# Reshaping a nanobody against a bacterial Rieske domain

The target was a bacterial protein with a Rieske domain, a fold known for carrying an iron-sulfur cluster. Its binding site consisted mostly of loops, bordered by strands and a little helix.

Target sequence: MSDWILIDCDLDDLQLNGKVLKFKNKTIALFKDDKNLMAFGNRCPHRGGSIGNGTLKNGIISCPWHNWKFDSKTGKAIENEIHCLKTYPIEKRNDGVYIKLK

Starting nanobody: QVQLVESGGGLVQAGGSLRLSCAASGYISSIYEMGWFRQAPGKEREGVAAMALSDGSTLYADSVKGRFTISRDKGKNTVYLQMDSLKPEDTATYYCAALVEEEIGGIITQWGQGTQVTVSS

Predicted structure:
């Protein structure tokens, strides 16, 4: 219940580029398409690239460091589906946008 | 807590060469990869070259492969980008970047402030 945390940053600046959010013991890559906010663990399973510095285009997240690509709906790596970004639930409420980090 | 300082940019004619330097300071034990990105006006920032500090393995963008070389001064956490056979399309602001493991957990990219490279035809 109390695992939900208010995202305390300007979300209107999200575009094709993601954003990296810092929380107490992890970093989160945040992306937005036309309708949805999406949150993933920021460490790329390939070589540790920072996913949130990448882009989201046509449902594909591209890590900018080593050019691995991920399905934005599932987090699975396109070239190697045994690797997957951790996903985190997002909830839009009347007073802001919340993320669950458990 | 990590700071990156680039140098070596400038104006050069097509076919020429430049060498960029990036010195890392501060909490440098937290850095595990360094690299170079570039951004031309009106374009997305793109990766150019990267090097893992543990074993020196490298990766290059296809557009610069064979022309650019990333290297390092192992003792000083300084990386270099040797840029040969420069073309006008290489004109951009070049950013040094580092992958940093945060003390509290998680990872970020630390960016330098950028150095301008202009290649005239």
């Amino acid at each position: 219940m109390s695992d939900w945390i208010l995202i305390d940053c300007d979300l209107d600046d999200l575009q094709l580029n993601g954003k990296v959010l810092k929380f107490k013991n992890k970093t989160i890559a945040l992306f937005k398409d036309d309708k949805n906010l999406m949150a993933f663990g920021n460490r790329c399973p390939h070589r540790g690239g920072s996913i949130g510095n990448g882009t989201l285009k046509n449902g594909i997240i591209s890590c900018p460091w080593h050019n691995w690509k991920f399905d934005s709906k599932t987090g699975k790596a396109i070239e190697n589906e045994i690797h997957c970004l951790k996903t985190y639930p997002i909830e839009k409420r009347n007073d802001g946008v919340y993320i669950k980090l458990k | 807590q990590v700071q990156l300082v680039e140098s070596g940019g400038g104006l050069v004619q097509a076919g020429g060469s430049l060498r960029l330097s990036c010195a890392a300071s501060g909490y440098i034990s937290s850095i595990y990869e360094m690299g170079w990105f570039r951004q031309a006006p009106g374009k997305e920032r793109e990766g150019v070259a990267a090097m893992a500090l543990s074993d020196g393995s490298t990766l290059y963008a296809d557009s610069v492969k064979g022309r650019f070389t990333i290297s390092r001064d192992k003792g000083k956490n300084t990386v270099y980008l040797q840029m040969d056979s420069l073309k006008p399309e290489d004109t951009a602001t070049y950013y040094c970047a580092a992958l940093v493991e945060e003390e509290i957990g998680g990872i970020i990219t630390q960016w330098g402030q950028g150095t301008q490279v202009t290649v005239s035809s």

Both chains are numbered sequentially, without an antibody numbering scheme. All structures and outcomes were computed, so every statement about binding is a prediction rather than a measurement.

On the target, Pro64, Trp65 and His66 formed a patch of rings beside the stretch from Arg47 to Ser50, with Asn53 nearby. Lys22, Asn25, Thr27, Asn42 and Arg43 made a polar flank facing the nanobody's CDR3. Each mutant was built from the current lead, initially the starting nanobody, and compared with it.

## Around the target's Trp65

The first mutant combined G35L in CDR1 with A97I, I108T and T109Q in CDR3. Gly35 had grazed the target's Trp65, Ala97 had packed against it, and Thr109 had hydrogen-bonded to both it and Asn53, while Ile108 lay against the target's Lys22. The mutant was a far poorer predicted binder. No reliable pose emerged, but enlarging several neighbors of one tryptophan may have crowded it.

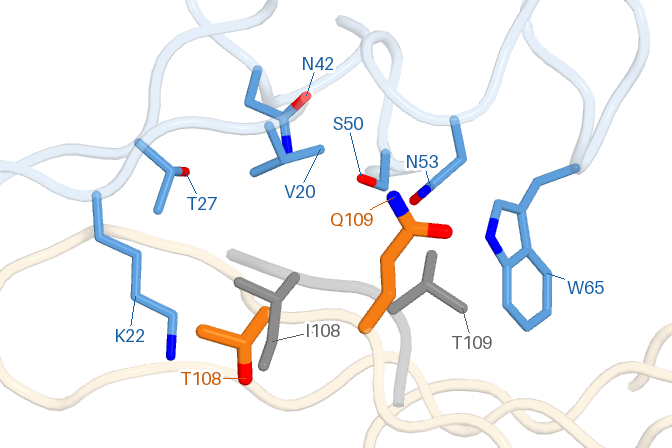
T109Q and I108T, overlaid on the earlier pose near the target's Lys22, Asn53 and Trp65, with old side chains gray, new ones orange and target residues blue. Here and below, any dashes link polar atoms that lie close in one sampled model; the discussion ignores those that don't recur across predictions.

Next came G35S, L59M, L99Y and I108G. Besides altering Gly35 and Ile108, these replaced CDR2's Leu59, which rested on the target's His66, and CDR3's Leu99, which covered the target's Gly49, Ser50 and Trp65. Predicted binding was much poorer, and the pose was uncertain. Tyrosine may have fitted badly in the leucine's place, although the other substitutions could have contributed.

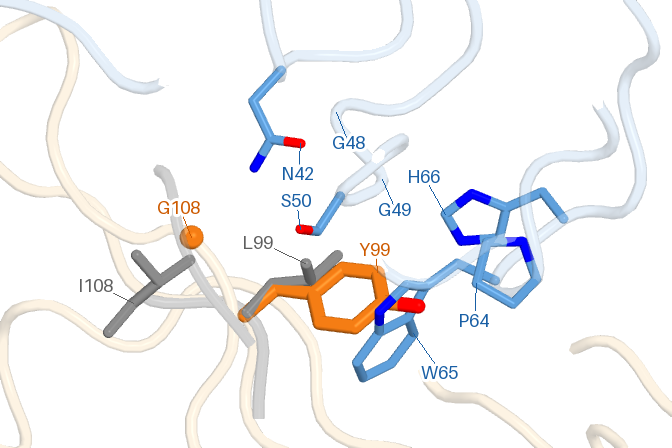
L99Y and I108G, overlaid on the earlier pose near the target's Asn42, Gly49, Ser50 and Trp65.

I107V, I108F and T109I changed consecutive CDR3 residues, including those at the target's Lys22 and Trp65. Ile107 had made backbone hydrogen bonds to the target's Thr27 and Asn42 and packed on Asn42, Arg43 and Ser50. The result was a much poorer predicted binder with no dependable pose. Isoleucine lacks the hydroxyl of Thr109, so lost hydrogen bonding was one plausible cause.

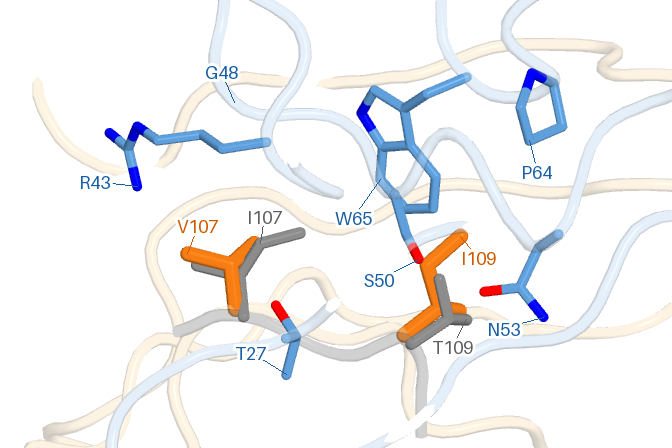
I107V and T109I beside the target's Thr27, Arg43, Asn53 and Trp65.

## The target's arginines and Gly48

Another mutant carried Y32S, A52R, I104D and I107V. CDR1's Tyr32 had lain on the target's Gly48 and hydrogen-bonded to its backbone. CDR2's Ala52 had brushed the target's Arg47, and CDR3's Ile104 and Ile107 had sat against its Lys24 and Arg43, respectively. This was a poorer predicted binder. Ser32 made no consistent contact, and Arg52 brought a positive charge close to the target's Arg47, both likely costs. Asp104 met the target's Asn25, while Val107 kept the backbone bond to Asn42.

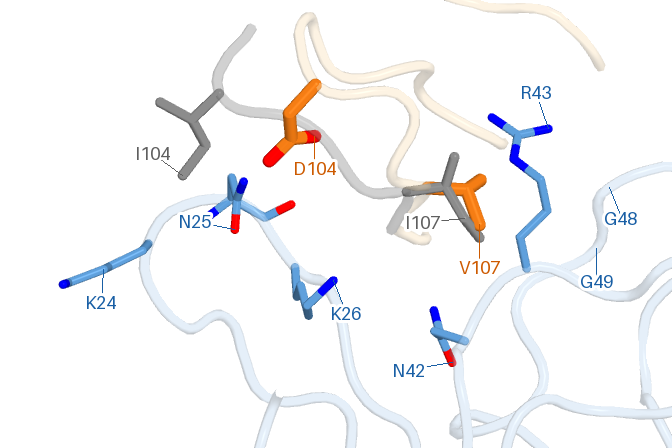
I107V and I104D with the target's Lys24, Asn25, Asn42 and Arg43.

S57N, L99R and E101F followed. CDR2's Ser57 had only skimmed the target's Arg47, Leu99 had lain against its Trp65, and CDR3's Glu101 had formed a salt bridge with its Arg43. The mutant proved a far poorer predicted binder and could not be placed confidently. Removing an acid and adding a base probably suited this arginine-bearing surface badly.

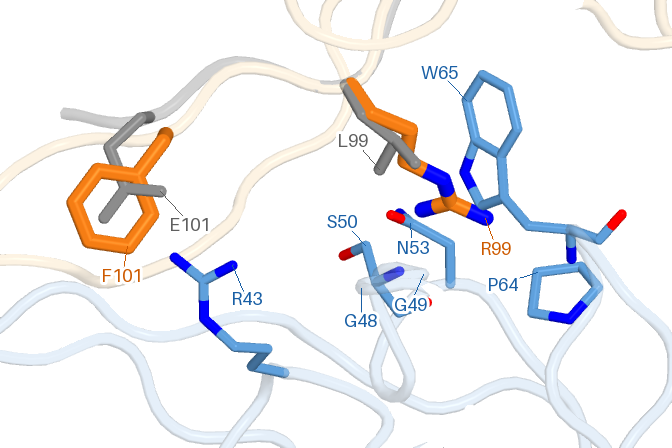
L99R and E101F, overlaid on the earlier pose near the target's Arg43, Ser50 and Trp65.

E33L, S57Y and I107Q revisited Ser57 and Ile107 and replaced a well-connected CDR1 residue. Glu33 had paired with the target's Arg47, hydrogen-bonded to His66 and packed on His66 and Trp65. Predicted binding was poorer. Of those contacts, Leu33 retained only the packing on Trp65, and the nanobody's Thr109 lost its hold on that ring. These losses apparently outweighed new interactions: Tyr57 and the nanobody's Asp55 engaged the target's Arg47, and Gln107 hydrogen-bonded to its Asn42 and the backbone of Arg43 and Gly48.

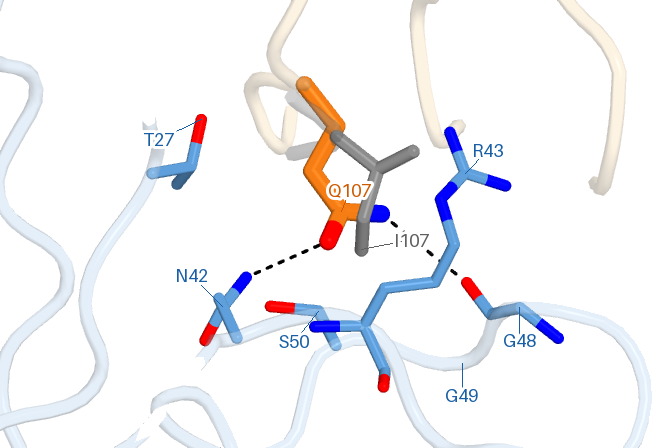
I107Q among the target's Thr27, Asn42, Arg43 and Gly48.

## CDR3 from the polar flank to Asn53

Y32S, I104D, I107V and T109I were then combined, replacing residues that had touched the target's Gly48, Lys24, Arg43 and Asn53, respectively. This yielded a far poorer predicted binder, without a trustworthy pose. It differed from the earlier Y32S mutant only in having T109I instead of A52R, which suggested that losing the threonine was the costlier change.

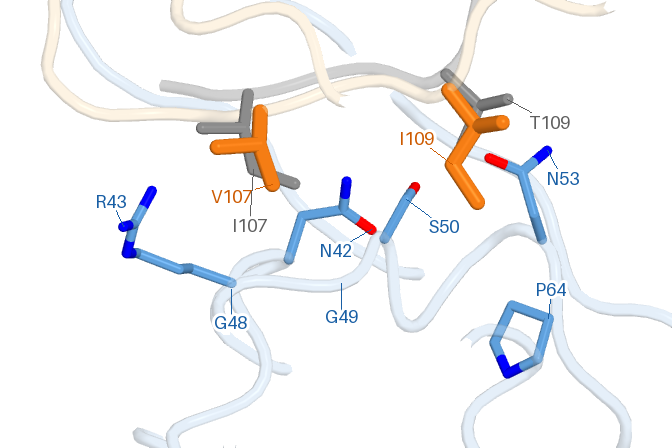
I107V and T109I near the target's Asn42, Arg43, Ser50 and Asn53.

The next set was I104D, G106D, I107V and T109E. Gly106 had lightly touched the target's Asn25, Lys26 and Thr27, between Ile104 on its Lys24 and Ile107 on its Arg43, while Thr109 had bridged its Asn53 and Trp65. Predicted binding was about the same, and the current lead stayed. Glu109 preserved the hydrogen bonds to Asn53 and Trp65 and added bonds to the target's Ser50. The pose shifted, with Tyr32 bonding to the backbone of the target's Arg47 instead of Gly48, and neither new aspartate held a steady contact. Gains and losses seemingly balanced.

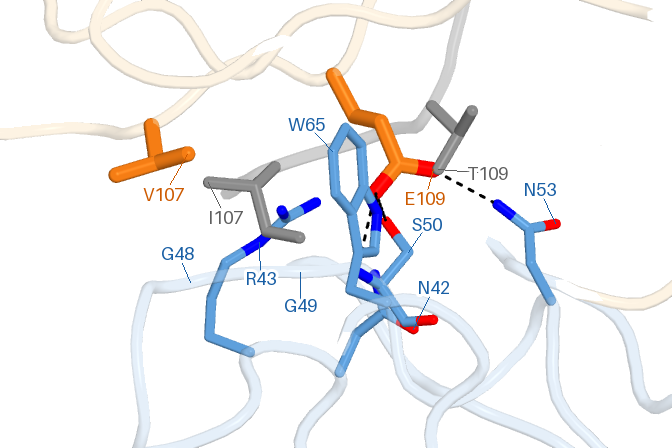
T109E and I107V with the target's Arg43, Ser50, Asn53 and Trp65.

Y32W, A97F, G105Q and I107Y each introduced a larger side chain. Tyr32, Ala97 and Ile107 had rested on the target's Gly48, Trp65 and Arg43, and Gly105 had grazed its Asn25 and Lys26. The mutant was a much poorer predicted binder. Its pose was unresolved, leaving overcrowding a reasonable but untested explanation.

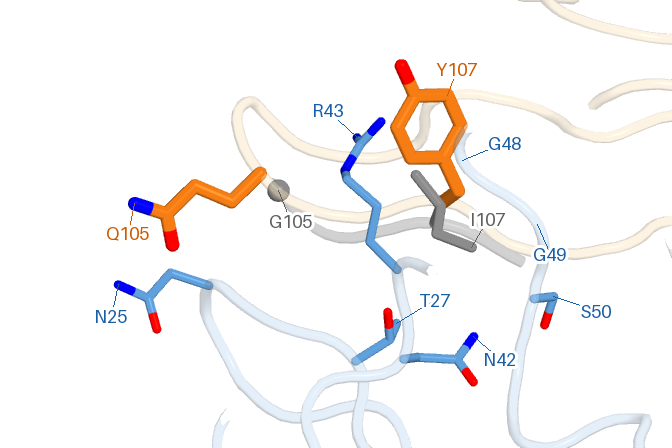
I107Y and G105Q, overlaid on the earlier pose near the target's Asn25, Thr27, Asn42 and Arg43.

G105Y, I107S and T109Q altered the glycine beside the target's Asn25, the isoleucine on its Asn42 and Arg43, and the threonine linking its Asn53 and Trp65. A poorer predicted binder resulted. Tyr105 reached the target's Lys22 and Phe23, while the nanobody's Glu102 and Ile108 lost contact with that lysine. Ser107 hydrogen-bonded to Arg43 but lost Asn42, and Gln109 bonded to Trp65 but not Asn53. The new contacts probably failed to repay the old.

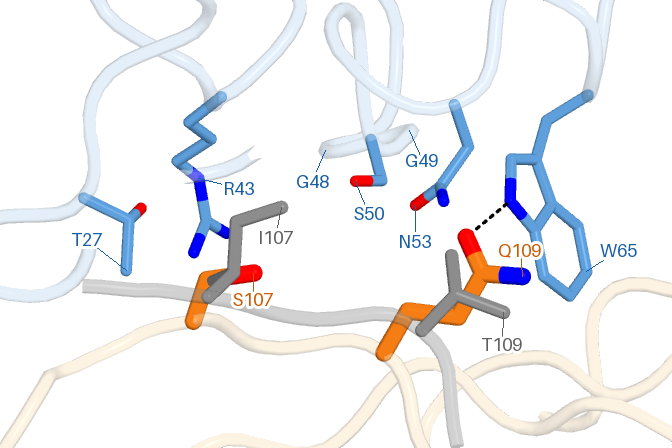
I107S and T109Q beside the target's Thr27, Arg43, Asn53 and Trp65.

## The nonpolar contacts with Trp65 and His66

A50M and A97Q lengthened nanobody alanines that had packed on the target's Trp65, while E102D shortened a CDR3 acid paired with its Lys22. Predicted binding was far poorer, and no convincing pose was found. Like the earlier Ala97 mutants, this one hinted at little spare room beside the tryptophan.

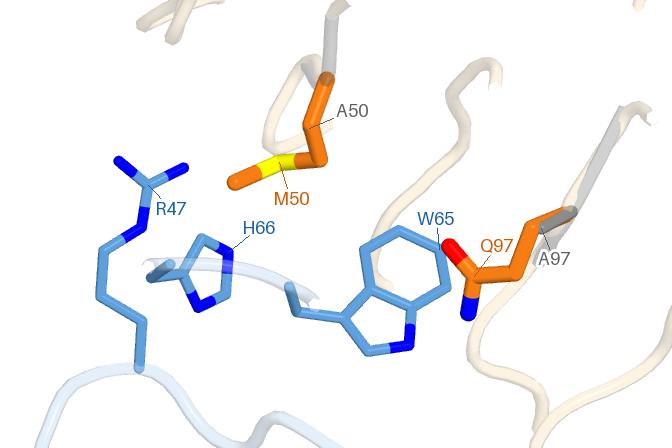
A50M and A97Q, overlaid on the earlier pose near the target's Arg47, Trp65 and His66.

Y32H, L59I, L99M and T109N replaced residues touching the target's Gly48, His66, Trp65 and Asn53, respectively, with fairly similar ones. The combination was a far poorer predicted binder. Ile59 still met His66 and Met99 still met Trp65, but His32 had no stable contact and Asn109 missed Asn53. The salt bridge from the nanobody's Glu101 to the target's Arg43 also disappeared. Even modest changes seemed able to loosen a network of polar contacts.

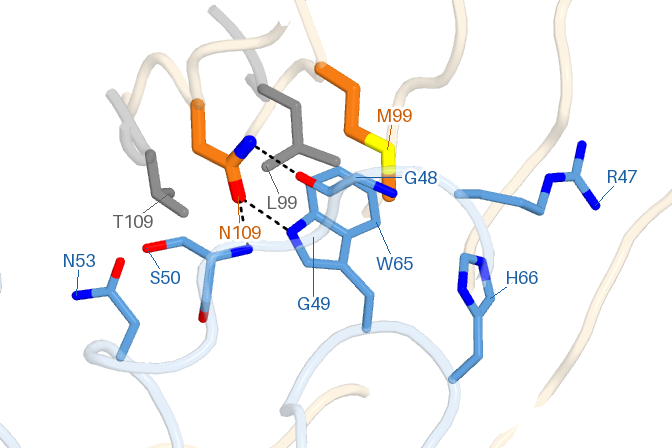
L99M and T109N with the target's Gly48, Ser50, Asn53 and Trp65.

L99F, E101Q and E102D changed the leucine over the target's Gly49, Ser50 and Trp65, together with the glutamates paired with its Arg43 and Lys22. This too was a much poorer predicted binder, with a doubtful pose. Glutamine could not have kept the salt bridge, and phenylalanine may have been the wrong shape, but their effects could not be separated.

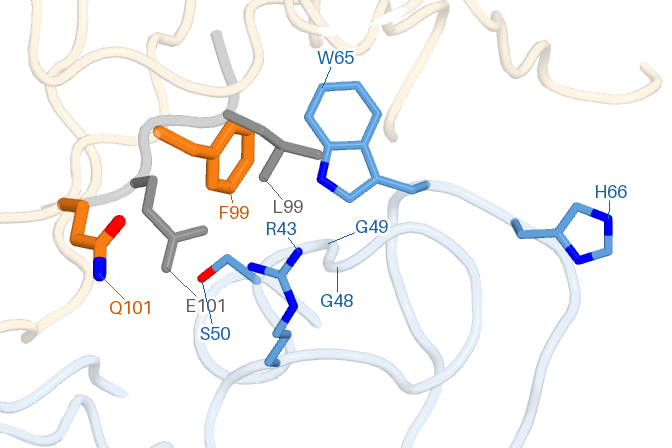
L99F and E101Q near the target's Arg43, Gly49, Ser50 and Trp65.

## The CDR3 tip and CDR2

E102L, I104D, G105D and I107V all lay along the polar flank. Glu102 had paired with the target's Lys22, Ile104 had packed on Lys24, Gly105 had brushed Asn25 and Lys26, and Ile107 had gripped Thr27, Asn42 and Arg43. The mutant was a better predicted binder and became the current lead, carrying all four substitutions forward.

Asp104 lay against the target's Asn25, Asp105 made a backbone hydrogen bond to Arg43, and Val107 retained the backbone bonds to Thr27 and Asn42. Leu102 made only glancing contact, so the Lys22 salt bridge was dispensable here. Because I104D and I107V had also appeared in poorer and unchanged mutants, the gain probably depended on their partners, or on leaving Tyr32 and Thr109 intact.

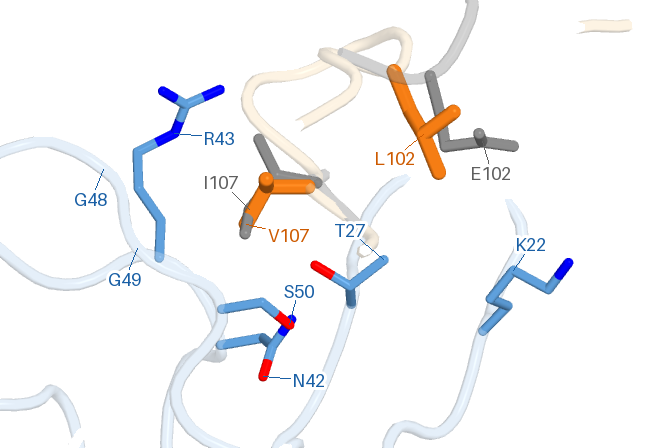
I107V and E102L with the target's Lys22, Thr27, Asn42 and Arg43.

S57N, L59Y and E103R were added to this design. Ser57 and Glu103 had made faint contact with the target's Arg47 and Asn25, respectively, and Leu59 had packed on its His66. Predicted binding was better, and this mutant became the current lead. Asn57 formed a backbone hydrogen bond to Arg47, Tyr59 spanned both Trp65 and His66, and Arg103 packed on Asn25. Broader contact around an intact center likely helped, though no substitution could be credited alone. The earlier S57N mutant had probably suffered from its changes at positions 99 and 101.

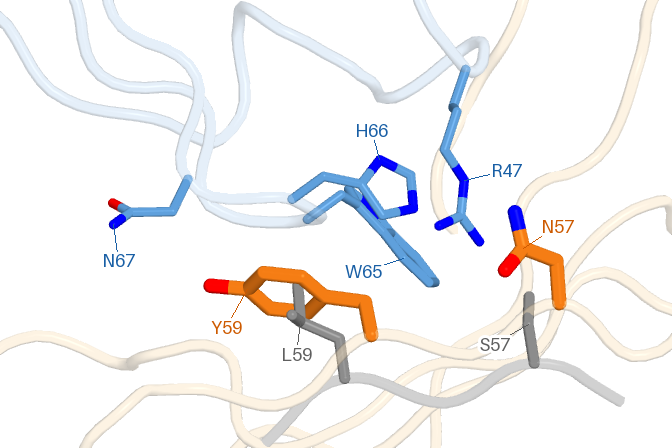
L59Y and S57N beside the target's Arg47, Trp65 and His66.

G35H, Y59F and G106A came next. Gly35 had just reached the target's Trp65, Tyr59 had covered Trp65 and His66, and Gly106 had skimmed Asn25, Thr27 and Arg43. Compared with the current lead, this was a far poorer predicted binder. His35 packed on Trp65 and Ala106 on the target's Lys26 and Thr27, but Phe59 now lay against Arg47. The nanobody's Ala50 left Trp65, and Asn57 lost its backbone bond. Filling the space at position 35 or removing the tyrosine hydroxyl may have displaced CDR2.

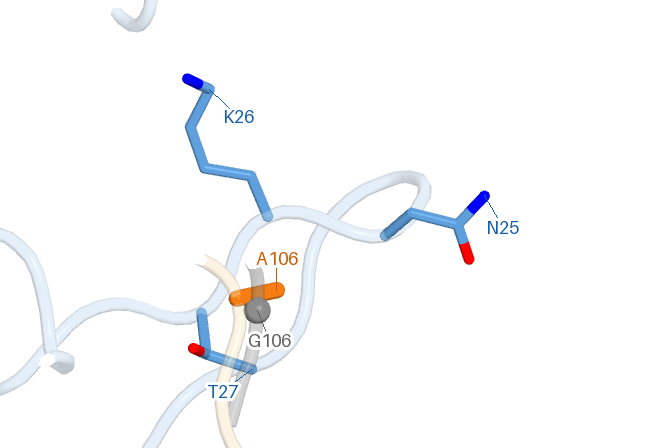
G106A next to the target's Asn25, Lys26 and Thr27.

Y32N, A98G, R103Y and T109I replaced the tyrosine on the target's Gly48, an alanine grazing its Trp65, the arginine on its Asn25 and the threonine bonded to its Asn53 and Trp65. Predicted binding was much poorer. Gly98 and Tyr103 touched what their predecessors had, but Asn32 lacked a lasting contact, Ile109 packed without hydrogen bonding, and Asn57 again lost its backbone bond. The losses at positions 32 and 109 were the likeliest causes.

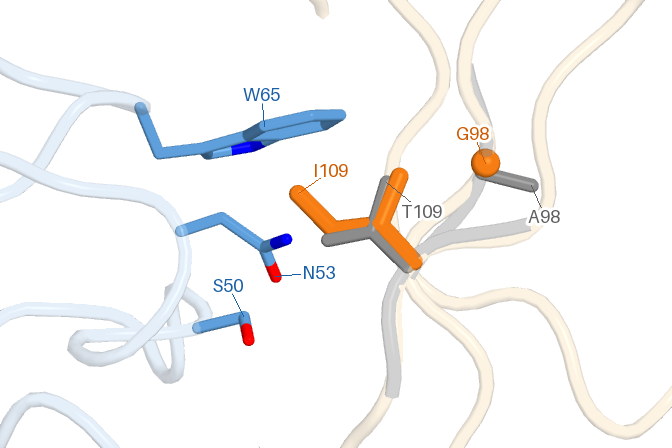
T109I and A98G near the target's Ser50, Asn53 and Trp65.

## What the predictions favored

The best design carried S57N, L59Y, E102L, E103R, I104D, G105D and I107V. It was a far better predicted binder than the starting nanobody, with a confidently modelled interface.

Its sequence: QVQLVESGGGLVQAGGSLRLSCAASGYISSIYEMGWFRQAPGKEREGVAAMALSDGNTYYADSVKGRFTISRDKGKNTVYLQMDSLKPEDTATYYCAALVELRDDGVITQWGQGTQVTVSS

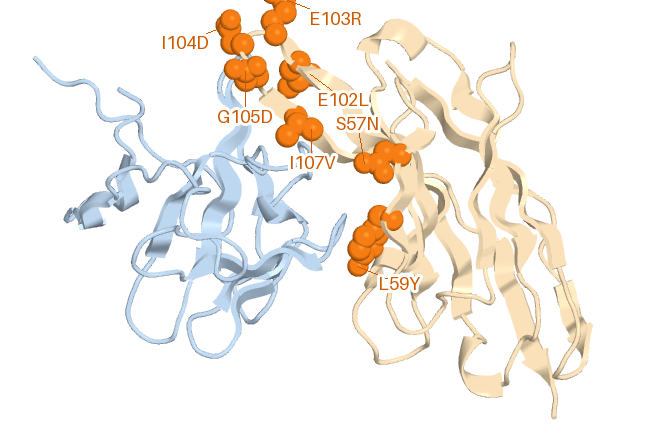
The whole complex, with the target pale blue, the nanobody pale orange and side chains that differ from the start shown as orange spheres.

The predictions favored a close-fitting enclosure for the target's Trp65: small residues at nanobody positions 35, 50 and 97, leucine at 99, and the framework's Phe37 alongside. Position 109 appeared to need a side chain that hydrogen-bonded to both the target's Asn53 and Trp65, as threonine and glutamate did. The nanobody's Tyr32 suited the target's Gly48, while Glu33 and Glu101 complemented its Arg47 and Arg43.

The room for change lay around that center. The best design used Asn57 and Tyr59 to engage the target's Arg47, Trp65 and His66. It also had Leu102 on the target's Lys22, Arg103 on Asn25, and a compact, nonpolar Val107 whose backbone bonded to Thr27 and Asn42. Its aspartates at 104 and 105 showed no firm contacts, so their role remained unclear.

Although substitutions were only tested in groups, the predictions argued against bulk at positions 35, 50 and 97, replacing Tyr32 or Leu99, removing the acids at 33 and 101, losing hydrogen bonds at 109, and placing positive charge beside the target's Arg47.